# A nanobody against a Pseudomonas phage protein

The starting design was a 123-residue nanobody that lay across the helices of its target, a phage protein from Pseudomonas, using all three CDR loops and part of its framework.

Target: MSEVNRDITLEFADLEFTFHLTPQDVTKYFNSTTNNNKVAPANNLLMTTVKQEEKASLKPFLANPVTVMELVGALLEEYSPDIDVIVKKPSTTLSA

Starting nanobody: DVQLVESGGGLVQPGGSLRLSCAASGRLSSKAIMGWFRQAPGKEREFIGAIGTKNNYVYYALSEYGRFTISRDNSKNTLYLQMNSLRPEDTAVYYCAALDFSSSRSGELDLYWGQGTLVTVSS

Modelled complex:
Amino acid sequence: MSEVNRDITLEFADLEFTFHLTPQDVTKYFNSTTNNNKVAPANNLLMTTVKQEEKASLKPFLANPVTVMELVGALLEEYSPDIDVIVKKPSTTLSA
Amino acid sequence: DVQLVESGGGLVQPGGSLRLSCAASGRLSSKAIMGWFRQAPGKEREFIGAIGTKNNYVYYALSEYGRFTISRDNSKNTLYLQMNSLRPEDTAVYYCAALDFSSSRSGELDLYWGQGTLVTVSS
């Protein structure tokens, strides 16, 4: 099975947002992103993967494309975990 | 200011192997992701997988896990796609892409595409 941590918590604006990412979510983002359509696929990735209870709190922040792109960049970086011989990188949060 | 050039495509028999290369000119940031896509005749572009420039870890579309390997040369801006056990349905133009999030603070994504390299799997 996958060894990737699929729940990623980011801290933003004194809030925590938890995203559940799967390979299918990431594939959809990459397939949708084109030179003429960059922000909408990023917005969709965030809204479809954020914890349901947190969608309403997240949505107003996504009106700003800077916020959208910063969050997607952070998510994709964290979705790429260490392997066997590499020192494990700390996650953004360890809370349960 | 970043250009991507694919190479290594060609004709190969079913069951064969092929290694594609993508050379990047210019400088990608530590917030960049490089990936491979393909487009078969009459079909939509299909994501194969991607690798980050910082961590060198690979995301794969599930259907491509077992036969394809994406890697990167640490000393060069070169991305590779190793394809094994090739099948006729792998026939497509293969594209390299780079998504650079270094401009994310301006709400931008720098997206670069190569010209593509043709892979034909046929006896």

All structures were computer models, and all binding effects were predicted from them rather than measured. Numbering ran sequentially along each chain, without an antibody scheme.

The nanobody's Ile33, Phe37, Phe47, Ala50 and Leu99 gathered around target Phe30, while its Phe101 covered target Val72, Gly73 and Leu76. Beside this hydrophobic centre, its Lys31 and Lys54 formed salt bridges with target Glu70 and Glu77, respectively. Each mutant was made from, and compared with, the best nanobody so far: the parent sequence.

## 1. Positions 31 and 101

Swapping lysine 31 to tryptophan and phenylalanine 101 to leucine was predicted to weaken binding. No reliable pose emerged, but losing the charge facing target Glu70 or the ring covering target Gly73 could have been responsible.

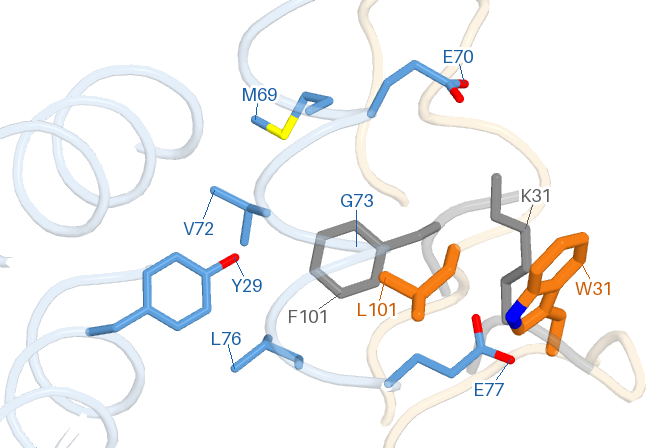
Lysine 31 to tryptophan and phenylalanine 101 to leucine, overlaid on the parent pose near target Glu70 and Gly73, with old side chains gray, new ones orange and target residues blue. The close-ups each come from a single predicted structure, whose polar contacts are dashed; the description keeps to bonds found in a majority of the models.

## 2. Positions 105 and 107

In CDR3, arginine 105 to tryptophan with glycine 107 to asparagine also weakened predicted binding. Arg105 had hydrogen-bonded to target Glu70 through a backbone contact, and Gly107 had grazed target Val66. The loop may have been disturbed, although the mutant's placement was uncertain.

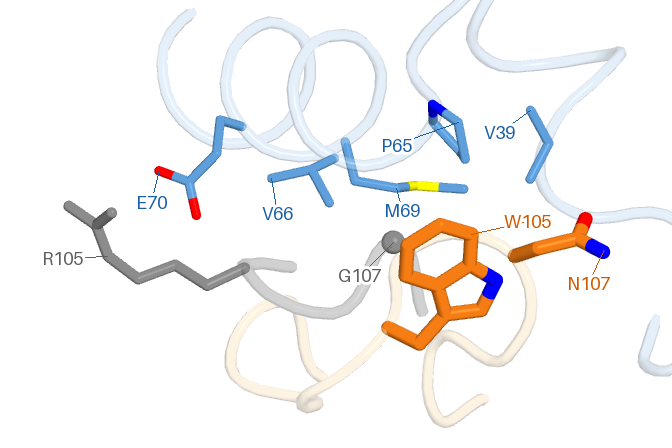
Arginine 105 to tryptophan and glycine 107 to asparagine, overlaid on the parent pose near target Val66 and Glu70.

## 3. Positions 33, 57, 99 and 106

This mutant combined isoleucine 33 to leucine, tyrosine 57 to phenylalanine, leucine 99 to lysine and serine 106 to tyrosine. Binding was predicted to weaken greatly. Burying a charge where Leu99 had met target Tyr29 and Phe30 was one plausible cost, but there was no dependable pose to check.

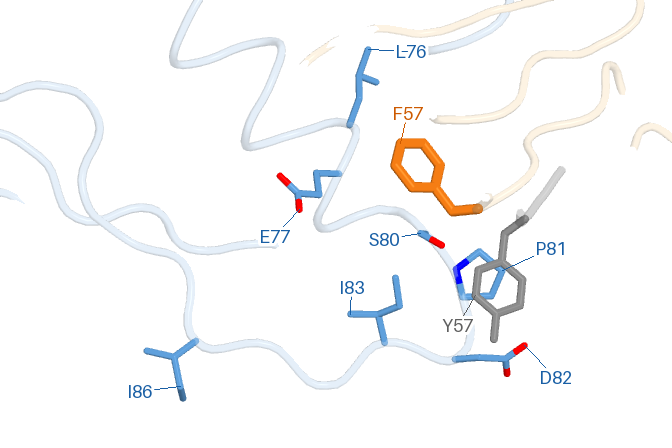
Tyrosine 57 to phenylalanine near target Ser80, Pro81 and Ile83.

## 4. Positions 57, 108, 109 and 110

Tyrosine 57 to glycine, glutamate 108 to aspartate, leucine 109 to phenylalanine and aspartate 110 to asparagine left predicted binding about unchanged. Phe109 kept leucine's contacts with target Lys38 and Met69, while Gly57 surrendered most of tyrosine's packing. As the pose shifted, binder Tyr59 reached target Pro23 and binder Leu99 left target Phe30. Gains and losses perhaps cancelled, and the starting design remained the parent sequence.

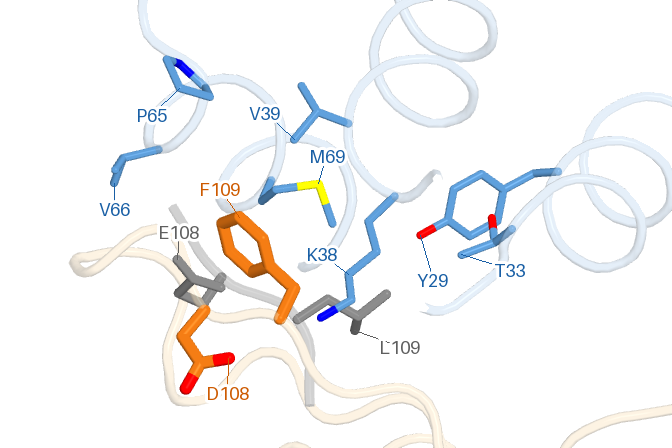
Leucine 109 to phenylalanine and glutamate 108 to aspartate near target Lys38 and Met69.

## 5. Positions 31, 54, 108 and 111

Much weaker binding was predicted for lysine 31 to asparagine, lysine 54 to glutamate, glutamate 108 to valine and leucine 111 to glutamine. The mutant could not be placed reliably. In the old pose, it would have lost the lysine salt bridges and pointed a negative charge at target Glu77.

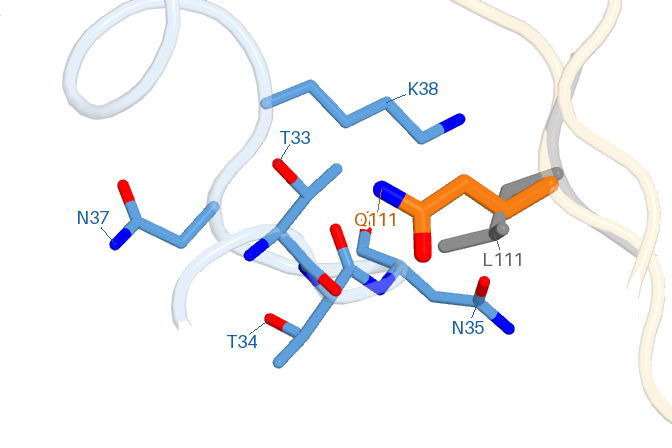
Leucine 111 to glutamine, overlaid on the parent pose near target Thr33, Thr34 and Asn35.

## 6. Positions 55 and 104

Asparagine 55 to glutamine and serine 104 to phenylalanine were predicted to weaken binding. The small Ser104 had hydrogen-bonded to target Glu70, which a phenyl ring cannot do. Without a trustworthy pose, that explanation stayed tentative.

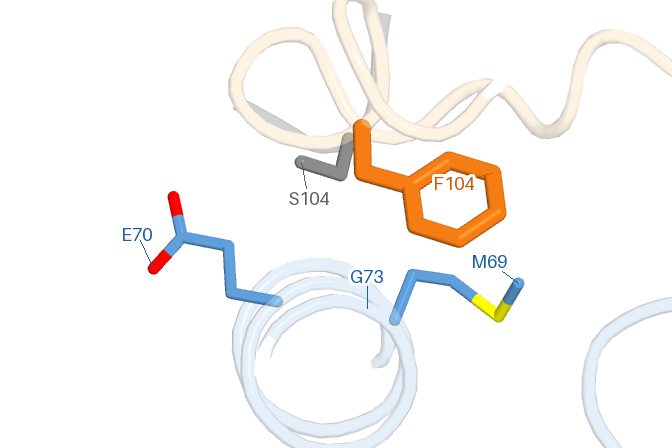
Serine 104 to phenylalanine near target Met69 and Glu70.

## 7. Positions 52 and 99

Glycine 52 to phenylalanine and leucine 99 to phenylalanine were predicted to strengthen binding. In CDR2, Phe52 reached target Ser80, where glycine had made no steady contact. In CDR3, Phe99 kept target Tyr29 and Phe30 and added Thr33. The pose shifted, and binder Tyr59 gained hydrogen bonds to target Thr27 and the Pro23 backbone. The rings probably filled spare space, and both entered the parent sequence.

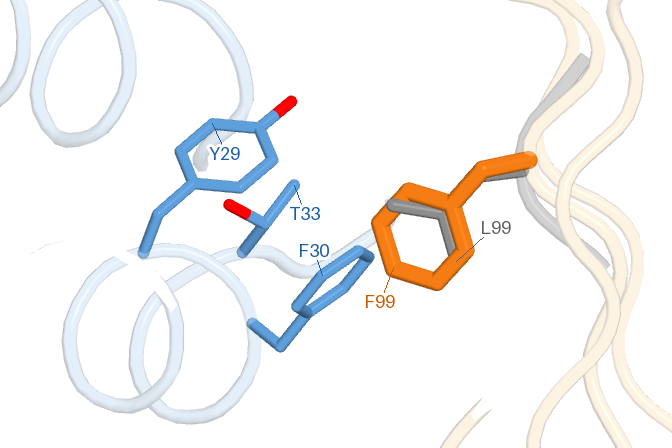
Leucine 99 to phenylalanine near target Tyr29, Phe30 and Thr33.

## 8. Positions 57 and 109

Predicted binding strengthened with tyrosine 57 to glycine and leucine 109 to methionine. Gly57 only brushed target Pro81, against which tyrosine had packed, and Met109 preserved leucine's contacts. The gains lay elsewhere: binder Phe52 reached target Glu77, and binder Phe101 reached target Met69. The swaps may have let these rings settle closer, and both were carried forward.

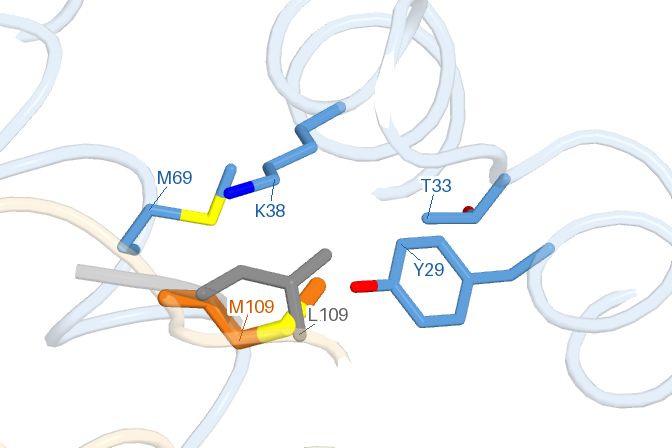
Leucine 109 to methionine near target Lys38 and Met69.

## 9. Positions 52, 58, 109 and 111

Together, phenylalanine 52 to tyrosine, valine 58 to tyrosine, methionine 109 to tryptophan and leucine 111 to asparagine sharply weakened predicted binding. No convincing pose formed. Added bulk may have crowded the interface, and polar asparagine may have replaced leucine poorly against the target's Thr33 to Asn35 loop.

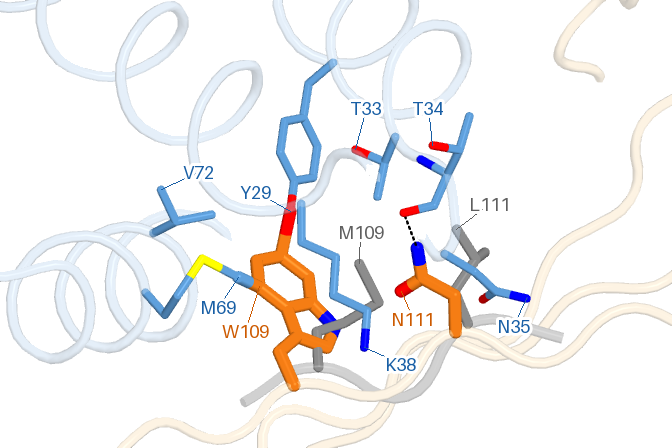
Leucine 111 to asparagine and methionine 109 to tryptophan near target Thr34, Lys38 and Met69.

## 10. Positions 99 and 101

Swapping phenylalanine 99 to arginine and phenylalanine 101 to tyrosine was predicted to weaken binding severely. The old rings had covered nonpolar surface, including target Phe30 and Leu76. A charge or hydroxyl would probably have been costly to bury there, though the pose was unresolved.

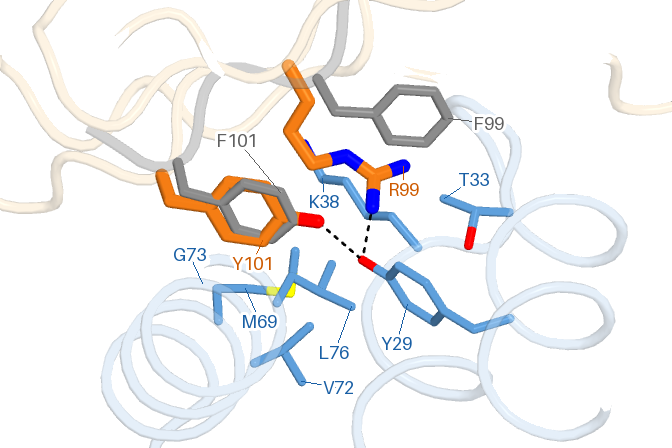
Phenylalanine 99 to arginine and phenylalanine 101 to tyrosine near target Tyr29, Thr33 and Leu76.

## 11. Positions 55 and 58

Predicted binding held roughly steady after asparagine 55 to serine and valine 58 to threonine. Position 55 lost its hydrogen bond to target Ser80, suggesting that bond mattered little, while position 58 still skimmed target Pro81. The mutant was not kept.

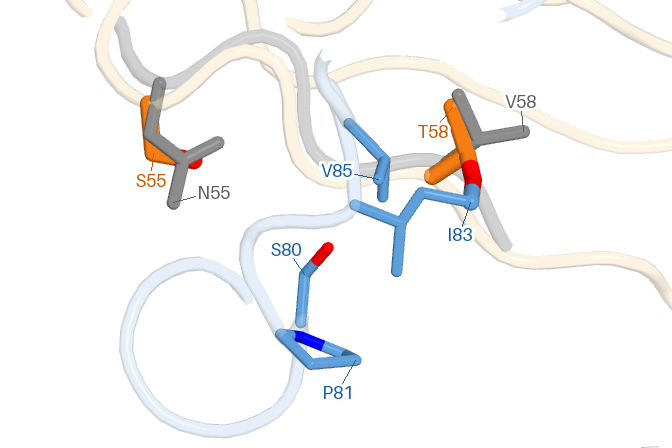
Asparagine 55 to serine and valine 58 to threonine near target Ser80 and Pro81.

## 12. Positions 55 and 111

Asparagine 55 to threonine with leucine 111 to tyrosine was predicted to weaken binding greatly. Thr55 hydrogen-bonded to the target's Pro81 backbone instead of Ser80. Tyr111 lost leucine's packing on target Thr33 and its backbone hydrogen bond to target Asn35, and binder Trp113 also lost its bond to Asn35. The larger ring may have fitted this loop poorly.

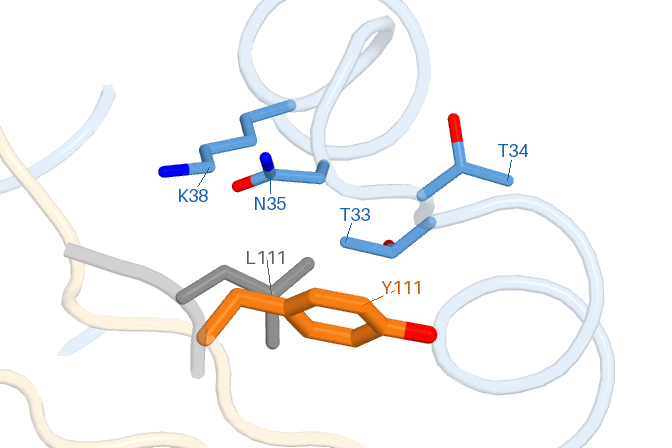
Leucine 111 to tyrosine near target Thr33, Thr34 and Asn35.

## 13. Positions 54, 55, 56 and 103

This mutant combined lysine 54 to arginine, asparagine 55 to serine, asparagine 56 to glycine and serine 103 to leucine. Binding was predicted to strengthen. Arg54 preserved the salt bridge to target Glu77, and Ser55 the hydrogen bond to target Ser80. Leu103 packed against target Met69 and Glu70, which perhaps outweighed binder Phe101 leaving Met69; serine had scarcely touched the target. All four swaps joined the parent sequence.

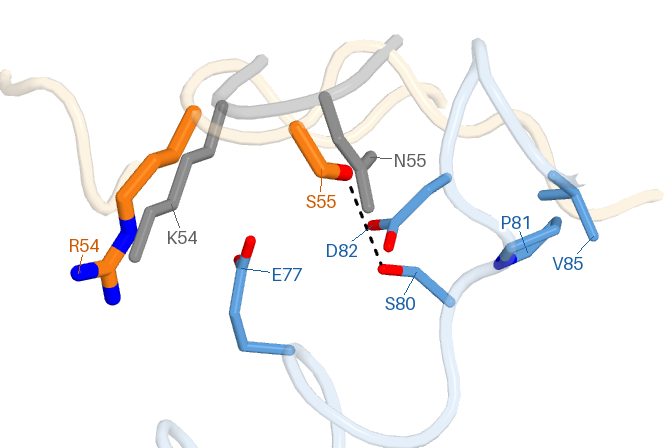
Lysine 54 to arginine and asparagine 55 to serine near target Glu77 and Ser80.

## 14. Positions 32, 54, 56 and 103

Alanine 32 to glycine, arginine 54 to lysine, glycine 56 to asparagine and leucine 103 to serine weakened predicted binding. Lys54 kept the salt bridge to target Glu77 without the packing, and Ser103 lost target Met69 and Glu70. This again suggested that packing mattered, without isolating one swap.

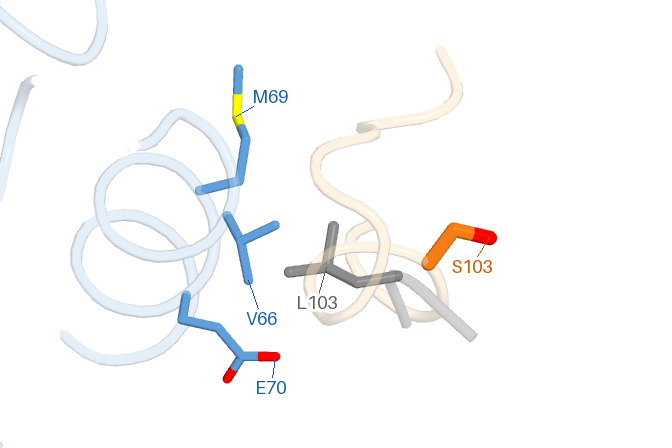
Leucine 103 to serine near target Met69 and Glu70.

## 15. Positions 33 and 103

Weaker binding was predicted for isoleucine 33 to phenylalanine with leucine 103 to valine. In CDR1, Phe33 kept target Leu76 but lost Phe30, while the shorter Val103 hardly reached target Glu70. Binder Phe52 and Ser55 also lost target Ser80, perhaps displaced by the new ring.

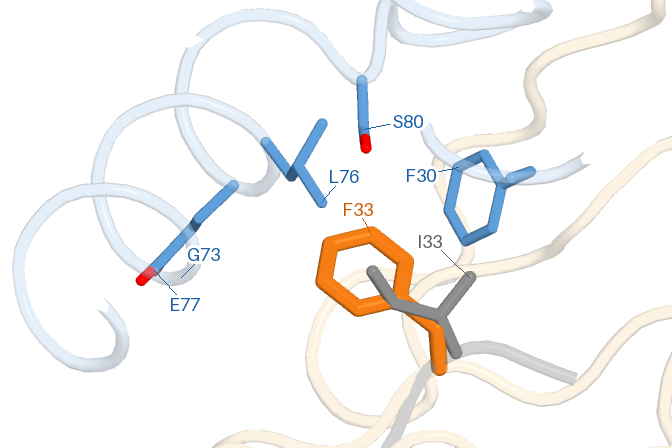
Isoleucine 33 to phenylalanine near target Phe30, Leu76 and Ser80.

## 16. Positions 31, 99, 105 and 106

Lysine 31 to arginine, phenylalanine 99 to methionine, arginine 105 to serine and serine 106 to asparagine were predicted to weaken binding. Arg31 restored a salt bridge to target Glu70 that lysine no longer made, and Met99 kept target Phe30 and Thr33. Binder Phe101 lost target Tyr29, but the contacts did not clearly explain the result.

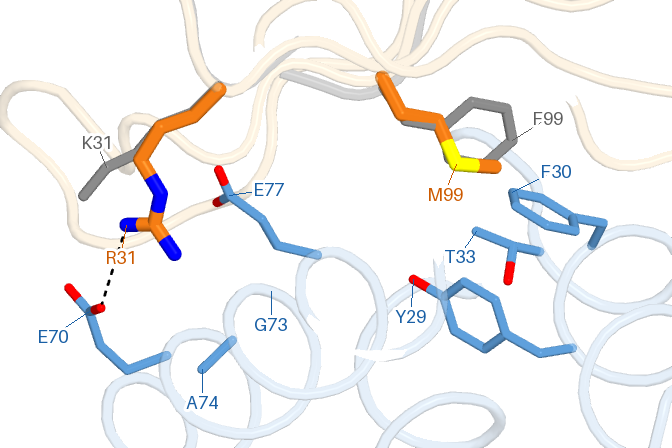
Phenylalanine 99 to methionine and lysine 31 to arginine near target Phe30, Thr33 and Glu70.

## 17. Positions 52, 54, 56 and 101

With phenylalanine 52 to methionine, arginine 54 to serine, glycine 56 to alanine and phenylalanine 101 to isoleucine, predicted binding weakened sharply. Ser54 offered target Glu77 a hydrogen bond in place of a salt bridge, Met52 lost target Ser80, and Ile101 lost target Tyr29, Val72 and Leu76. Any of these losses could have contributed.

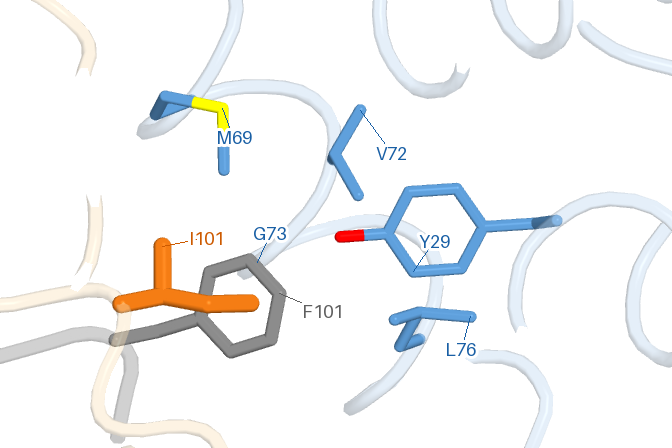
Phenylalanine 101 to isoleucine near target Tyr29, Val72 and Leu76.

## What the target favored

Mutant 13, which inherited the swaps of mutants 7 and 8, was the overall best and was predicted to bind far more strongly than the start.

Final nanobody: DVQLVESGGGLVQPGGSLRLSCAASGRLSSKAIMGWFRQAPGKEREFIGAIFTRSGGVYYALSEYGRFTISRDNSKNTLYLQMNSLRPEDTAVYYCAAFDFSLSRSGEMDLYWGQGTLVTVSS

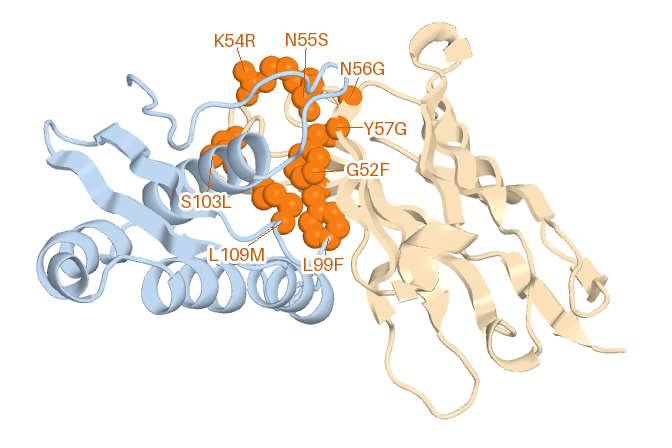
The final complex, with the target pale blue, the nanobody pale orange and side chains that differ from the start as orange spheres.

Swaps always came in groups, so preferences at single positions remained inferences. The predictions favored a hydrophobic centre: binder Ile33, Phe37, Phe47 and Phe99 around target Phe30, with binder Phe52 and Phe101 along the helix bearing target Leu76. Around it, they favored a positive side chain at binder position 54 facing target Glu77, and aliphatic Leu103 and Met109 against target Met69. Binder Leu111 suited the target's Thr33 to Asn35 loop, and binder Tyr59 supplied both packing and hydrogen bonding near target Pro23.

The predictions disfavored mutants that put a charge at binder position 99, removed the positive charge at 54, or replaced Ile33, Phe101 or Leu111. Extra bulk appeared useful where it reached uncovered surface, and risky where a side chain already fitted.